Client: Which surface of the target does this binder cover? The target is a tyrosine-specific protein phosphatase domain-containing protein from a Euryarchaeota archaeon.

Target sequence: MVMMFYTIDGGRIAGIPGPAYMEWDFARLRKMGYSVVVSLECDRLNTFEIEDAGFEHKKICVEDFTAPTLDQIDEFLAFVGTKVAEGKKVLVHCFAGRGRTGTMLAAYLIRQGMHADAAIREIREKAYAAYGSVRGVIEPEQEEILAHFWRRDRGLGPSNPT

Starting 86-residue minibinder: GYEAFRIMVRDAIEFTEENPDDVFKGFELLHQAMKEAVKNGAITKWMIDKIHEAEIIADFAQNDDDLEKVRQITLEVLNEILKIIQ

This is the structural model for those sequences.
């Protein structure tokens, strides 16, 4: 079965639909070099299965139908930044791998130096290639928090342009 | 307002009932209602589980029976929201 996922940062980080959406092939993911899972959707999550498959597991539970908070973005980037610096590859999921996952991956690209608009566009392009559509990939509320994150990360004040 | 939210939900139900051939638009209206339901604390685990079920069915739909399942879940969840906010 072809796994529906996409990568950024040279393959170091992948966005993937969660195990409640589509069964994961843990052996294949391990063979591809992934060893860390960040779960953004925590309902109906089998932590034992993930850990038994040999993954380090981090939960940053973002409520469905919402954008992550700036604190949750900071927590995500600090954790993932550390794991990538250790030479590890990270899987990031929510339920469908679209909204919440896309938002966190866009935040990672922003931290790497991309403007918020460019990061969102890149995530949507990668998600389109992997999923066949951009439906639900970074909702308007999620775009808004990413713009706030971009400004704060650059040391800019709050923006309210019209 | 809370009244605007009730109207949104009733309109989504009406659209979904009156337009059985446009299942994805009805499902989109449900997603907008869910965003508002979260803001108002009018959300349950049952609603989340049902919409997740519908998301999988919609993403892998093969026929009209699959689409009708999505439509029925859409109506079920919208009616549950309406019950909570009445």
């Amino acid at each position: 079965m072809v796994m529906m996922f996409y990568t950024i940062d040279g393959g170091r980080i992948a966005g993937i639909p969660g195990p409640a959406y589509m069964e994961w092939d843990f052996a294949r993911l391990r063979k591809m070099g992934y060893s860390v899972v960040v779960s953004l959707e925590c309902d109906r999550l089998n932590t034992f299965e993930i850990e038994d498959a040999g993954f380090e597991h981090k939960k940053i539970c973002v409520e469905d139908f919402t954008a992550p908070t700036l604190d949750q973005i900071d927590e995500f980037l600090a954790f993932v930044g550390t794991k990538v610096a250790e030479g590890k590859k990270v899987l990031v999921h929510c339920f469908a791998g679209r909204g919440r996952t896309g938002t966190m991956l866009a935040a990672y690209l922003i931290r790497q130096g991309m403007h918020a608009d460019a990061a969102i566009r890149e995530i949507r392009e990668k998600a389109y290639a992997a999923y066949g559509s951009v439906r639900g990939v970074i909702e308007p509320e999620q775009e808004e928090i990413l713009a706030h994150f971009w400004r704060r990360d650059r040391g800019l004040g709050p923006s309210n342009p019209t | 307002g809370y009244e605007a939210f009730r109207i949104m939900v009733r309109d989504a139900i009406e659209f979904t009932e009156e337009n059985p051939d446009d299942v994805f638009k009805g499902f989109e209206l449900l997603h907008q209602a869910m965003k508002e339901a979260v803001k108002n604390g009018a959300i349950t685990k049952w609603m989340i589980d049902k919409i997740h079920e519908a998301e999988i069915i919609a993403d892998f739909a093969q026929n009209d029976d699959d689409l009708e399942k999505v439509r029925q879940i859409t109506l079920e969840v919208l009616n549950e929201i309406l019950k909570i906010i009445q």

Consultant: It covers a patch made mostly of loops, where the target's aromatic Tyr21, Phe65 and Phe95 lie among charged side chains. The binder meets it with helices 2 and 3. All structures and binding changes here are computed, not measured. Each trial is built on and compared with the reference, the best design so far.

Client: Evaluate p.Phe60Leu in helix 3, where the phenylalanine rests against target Tyr21.

Consultant: No discernible effect on affinity is predicted, so the reference stays. Leucine makes no lasting contact, while binder Phe24 meets target Arg135. The ring at position 60 seems dispensable.

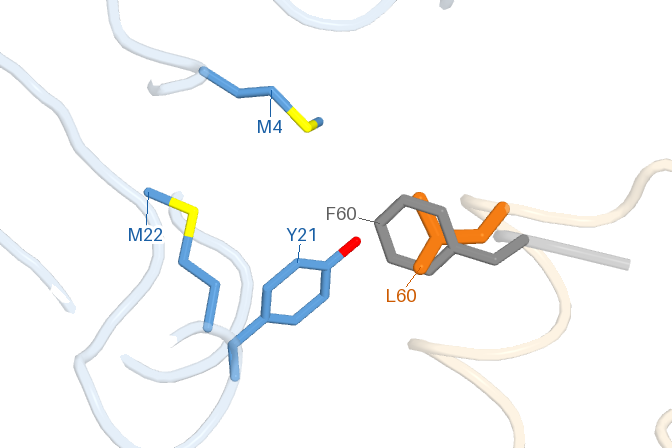
p.Phe60Leu near target Met4, Tyr21 and Met22, with the old side chain gray, the new one orange and target residues blue. Here and below, any dashes link polar atoms that lie close in one sampled model; the description keeps to bonds found in a majority of the models.

Client: What happens with p.His52Phe + p.Asp59Val, both in helix 3? The histidine hydrogen-bonds to target Arg44 and Asp64 and touches Phe95. The aspartate lies against target Tyr21, hydrogen-bonds to it and forms a salt bridge with Arg135.

Consultant: Predicted affinity falls sharply, and the pair is dropped. No reliable bound arrangement emerges. Removing polar contacts at two sites is a plausible cause, but neither change can be blamed alone.

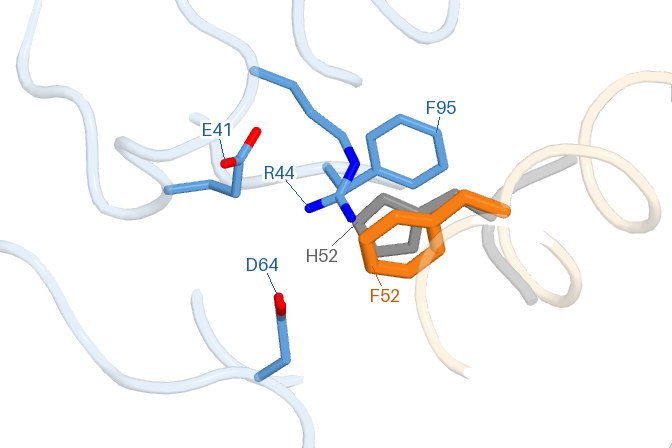
p.His52Phe with target Glu41, Arg44, Asp64 and Phe95.

Client: Binder Ile56, in helix 3, sits against target Tyr21 and Phe95. I'm curious whether p.Ile56Lys leaves the target bound more firmly.

Consultant: No, less firmly in the prediction, so isoleucine stays. Lysine touches both rings, but binder His52 loses its hydrogen bond to target Arg44. This aromatic patch probably prefers an uncharged, hydrophobic partner.

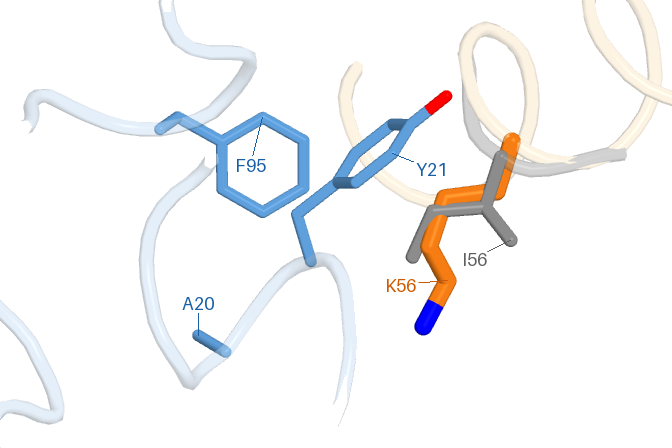
p.Ile56Lys with target Ala20, Tyr21 and Phe95.

Client: Would p.Phe24Glu + p.Lys35Arg, in helix 2, compromise the hold? The phenylalanine has no stable target contact; the lysine lies along target Glu139 and Glu141, forming salt bridges with both.

Consultant: Unlikely; the hold is predicted to tighten, and this becomes the reference. The glutamate finds no steady partner. Arginine keeps both bridges and reaches target Phe65 and Pro140. Binder Phe27 now meets target Arg135, and binder Lys39 pairs with target Glu141. Arginine's broader packing may help, though the two changes are not separated.

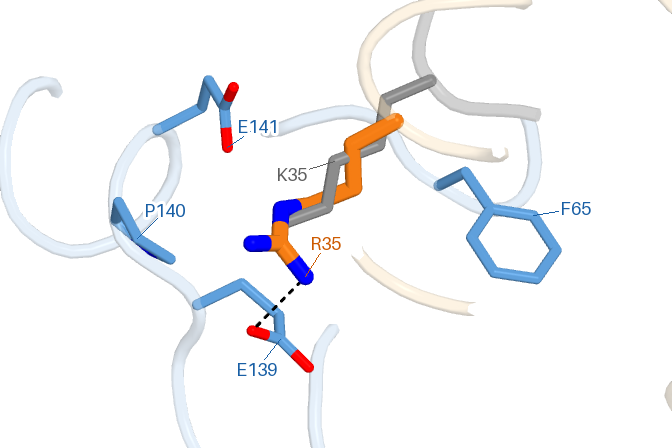
p.Lys35Arg with target Phe65, Glu139, Pro140 and Glu141.

Client: Evaluate p.Phe27Tyr, at the helix 2 ring now leaning on target Arg135.

Consultant: Modelled affinity is essentially unchanged, and phenylalanine stays. Tyrosine makes the same contact, so its hydroxyl seems to add little. Binder Glu55 gains salt bridges to target Arg98 and Arg135 without evident benefit.

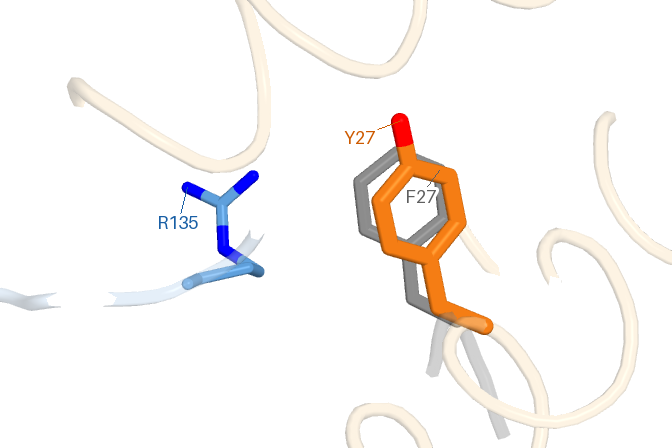
p.Phe27Tyr with target Arg135.

Client: What happens with p.Thr44Asn, at a binder loop residue lacking any consistent target contact?

Consultant: Predicted affinity holds steady, and the reference stands. Asparagine also fails to engage the target, which probably explains why this polar swap matters so little.

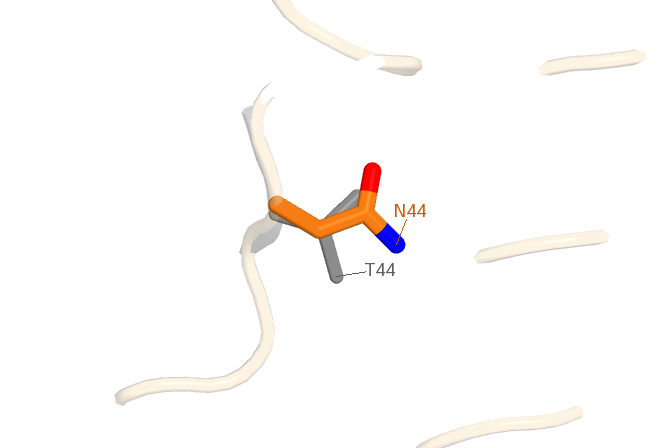
p.Thr44Asn, with no target residue near enough to draw.

Client: Does p.His52Tyr bind the target more firmly? It replaces the histidine that contacts target Arg44, Asp64 and Phe95.

Consultant: No, just as firmly by prediction, so histidine stays. Tyrosine touches those three and target Phe65, and hydrogen-bonds to target Asp64 and Arg100, while binder His31 loses contact with target Phe65. A larger ring that still hydrogen-bonds appears tolerated, but extra contacts need not bring a gain.

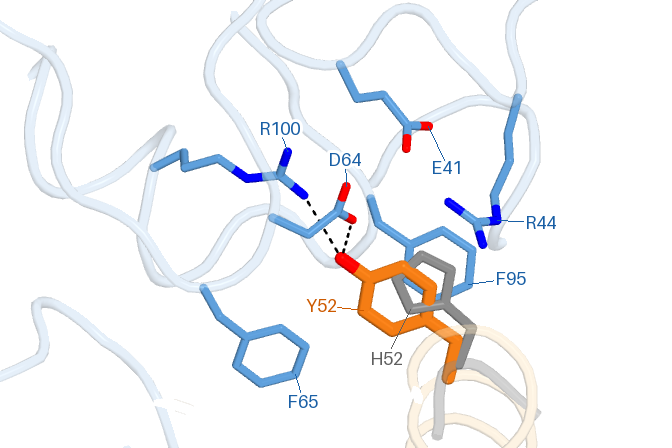
p.His52Tyr with target Arg44, Asp64, Phe65, Phe95 and Arg100.

Client: Would p.Val38His + p.His52Gln compromise the hold? Besides that same histidine, it replaces a helix 2 valine that only grazes the target loop from Glu63 to Thr66.

Consultant: Yes, the predicted loss is large, and both are dropped. The new histidine hydrogen-bonds to target Glu63 and touches Thr66. Glutamine keeps the contacts with target Arg44 and Phe95 but loses the bond to Asp64. That loss, crowding at binder position 38, or both could be responsible.

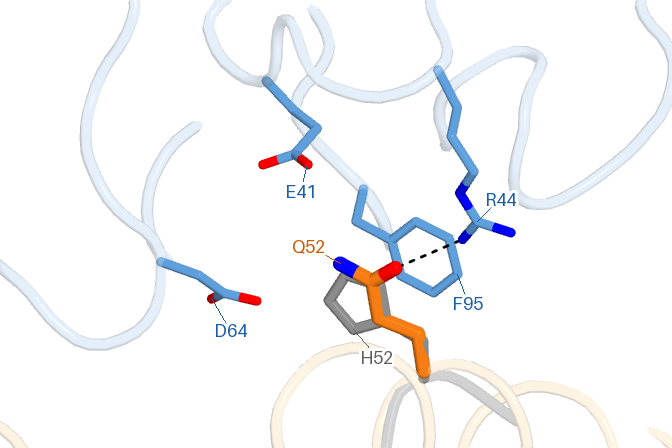
p.His52Gln with target Glu41, Arg44, Asp64 and Phe95.

Client: Evaluate p.Met34Phe in helix 2, where methionine presses against target Phe65.

Consultant: Computed affinity decreases greatly, so methionine stays. The new ring still meets target Phe65, which gains contact with binder His52 and loses it with binder His31. A rigid ring may distort a fit that flexible methionine accommodates.

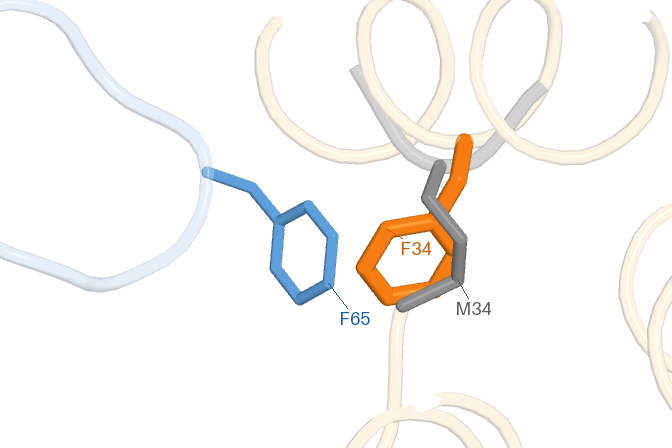
p.Met34Phe with target Phe65.

Client: What happens with p.Arg35Met? The arginine touches target Phe65 and Pro140 and bridges to Glu139 and Glu141.

Consultant: Affinity is expected to hold steady, and arginine stays. Methionine forms no salt bridges but lies against target Phe65, Thr66, Glu139 and Glu141. Packing by a long side chain can apparently stand in for charge here.

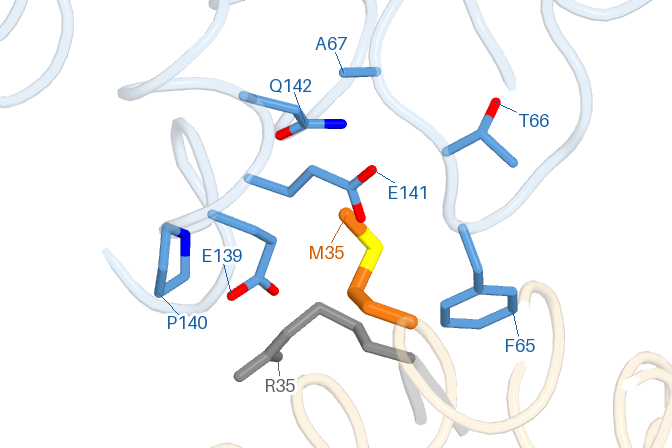
p.Arg35Met with target Phe65, Thr66, Glu139, Pro140 and Glu141.

Client: Does p.Arg35Ile, replacing that same bridging arginine, give a firmer hold?

Consultant: No, the modelled hold is less firm, and the change is dropped. Isoleucine touches only target Glu139. Since uncharged methionine is tolerated, the likely problem is the shorter, branched shape.

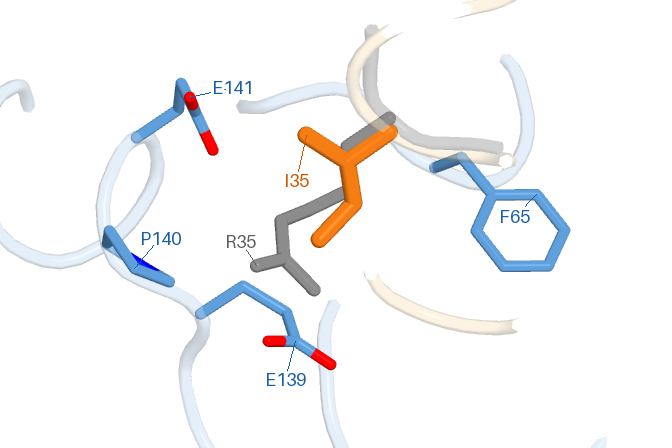
p.Arg35Ile with target Phe65, Glu139, Pro140 and Glu141.

Client: Would p.Ala58Leu compromise the hold? This helix 3 alanine scarcely reaches target Arg135.

Consultant: Unlikely; the predicted hold tightens, making this the reference. Leucine settles against target Arg135, and binder Glu55 bridges to target Arg98 and Arg135. Those bridges also appear with p.Phe27Tyr without benefit, so the added packing is the likelier cause.

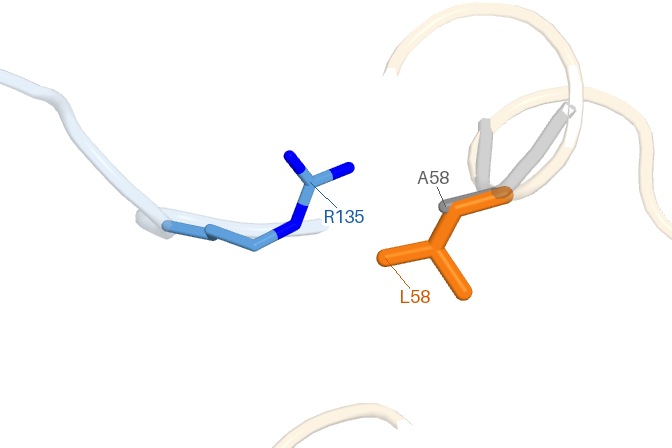
p.Ala58Leu with target Arg135.

Client: Evaluate p.Glu24Gln. In the current reference, this helix 2 glutamate forms a salt bridge with target Arg135.

Consultant: There is no discernible effect on predicted affinity, so glutamate stays. Glutamine makes no persistent contact, while binder Lys45 pairs with target Asp43. The lost bridge may be minor, or offset by the new one.

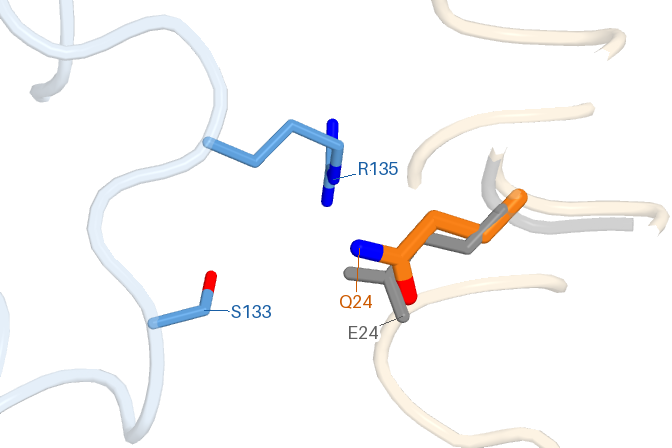
p.Glu24Gln with target Ser133 and Arg135.

Client: What happens with p.Ile51Phe in helix 3, where isoleucine touches target Phe65?

Consultant: Predicted affinity rises, and this becomes the reference. The new ring meets target Phe65, as binder Val38 and Ile48 now do, and binder His31 reaches target Glu139. Binder Glu55 loses its bridges, and binder Arg35 its packing against target Glu141. A snugger hydrophobic pocket around target Phe65 probably outweighs those losses.

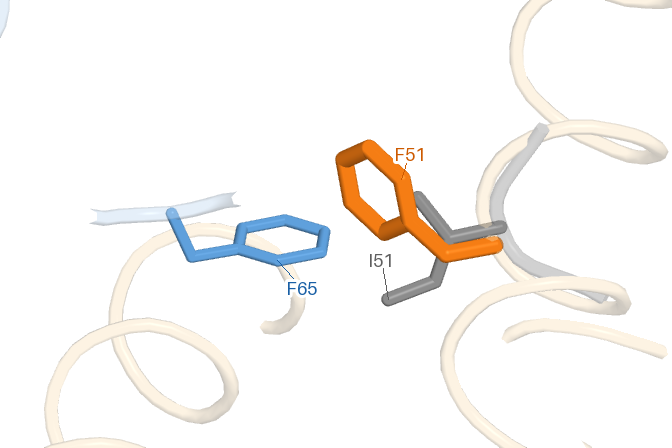
p.Ile51Phe with target Phe65.

Client: I'm curious whether p.Phe27Glu + p.Val38Trp binds more firmly. In helix 2, the phenylalanine rests on target Arg135 and the valine on target Phe65.

Consultant: No, far less firmly by prediction, and the pair is dropped. The binder cannot be placed with confidence, so contacts offer no explanation. Tryptophan may overfill the pocket, but losing the ring at position 27 could also matter.

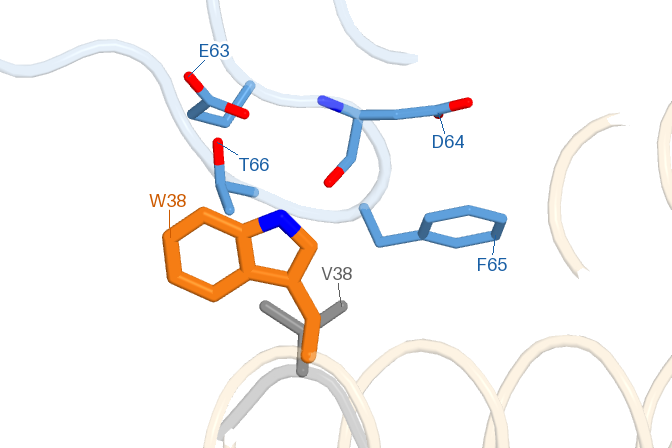
p.Val38Trp with target Glu63, Asp64, Phe65 and Thr66.

Client: Which design is best overall?

Consultant: The one carrying p.Phe24Glu + p.Lys35Arg + p.Ile51Phe + p.Ala58Leu. It is predicted to bind far better than the start, with a confidently modelled interface.

Its sequence: GYEAFRIMVRDAIEFTEENPDDVEKGFELLHQAMREAVKNGAITKWMIDKFHEAEIILDFAQNDDDLEKVRQITLEVLNEILKIIQ

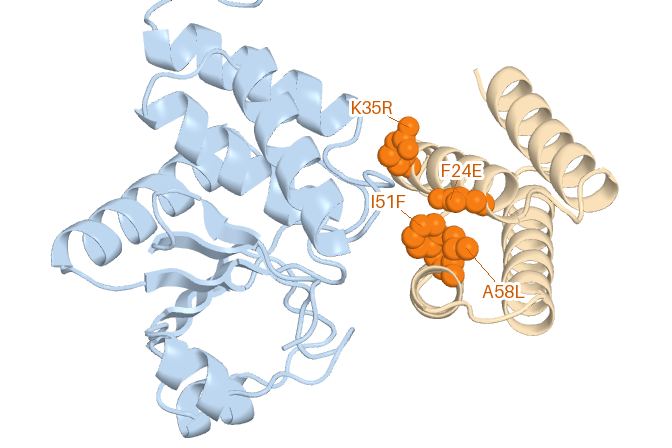
The final complex, with the target pale blue, the binder pale orange and side chains that differ from the start as orange spheres.

Client: What does this target want from a binder?

Consultant: The predictions favor a fitted, largely hydrophobic pocket around target Phe65, built from binder His31, Met34, Val38, Ile43, Ile48 and Phe51. Placement matters: phenylalanine suits position 51 but not 34. Beside the pocket, binder position 35 does best with a long side chain, arginine or methionine, reaching target Phe65, Glu139 and Glu141.

They also favor packing against target Arg135, through binder Leu58 and a ring at position 27, and hydrophobic binder Ile56 against target Tyr21 and Phe95. At binder position 52, histidine and tyrosine both keep a hydrogen bond to target Asp64. Binder positions 24, 44 and 60 tolerate the single changes tried.

The predictions disfavor lysine at binder position 56 and isoleucine at 35. Enlarging binder Val38, or removing polar contacts from binder His52 and Asp59, also looks risky, though that evidence comes only from paired changes.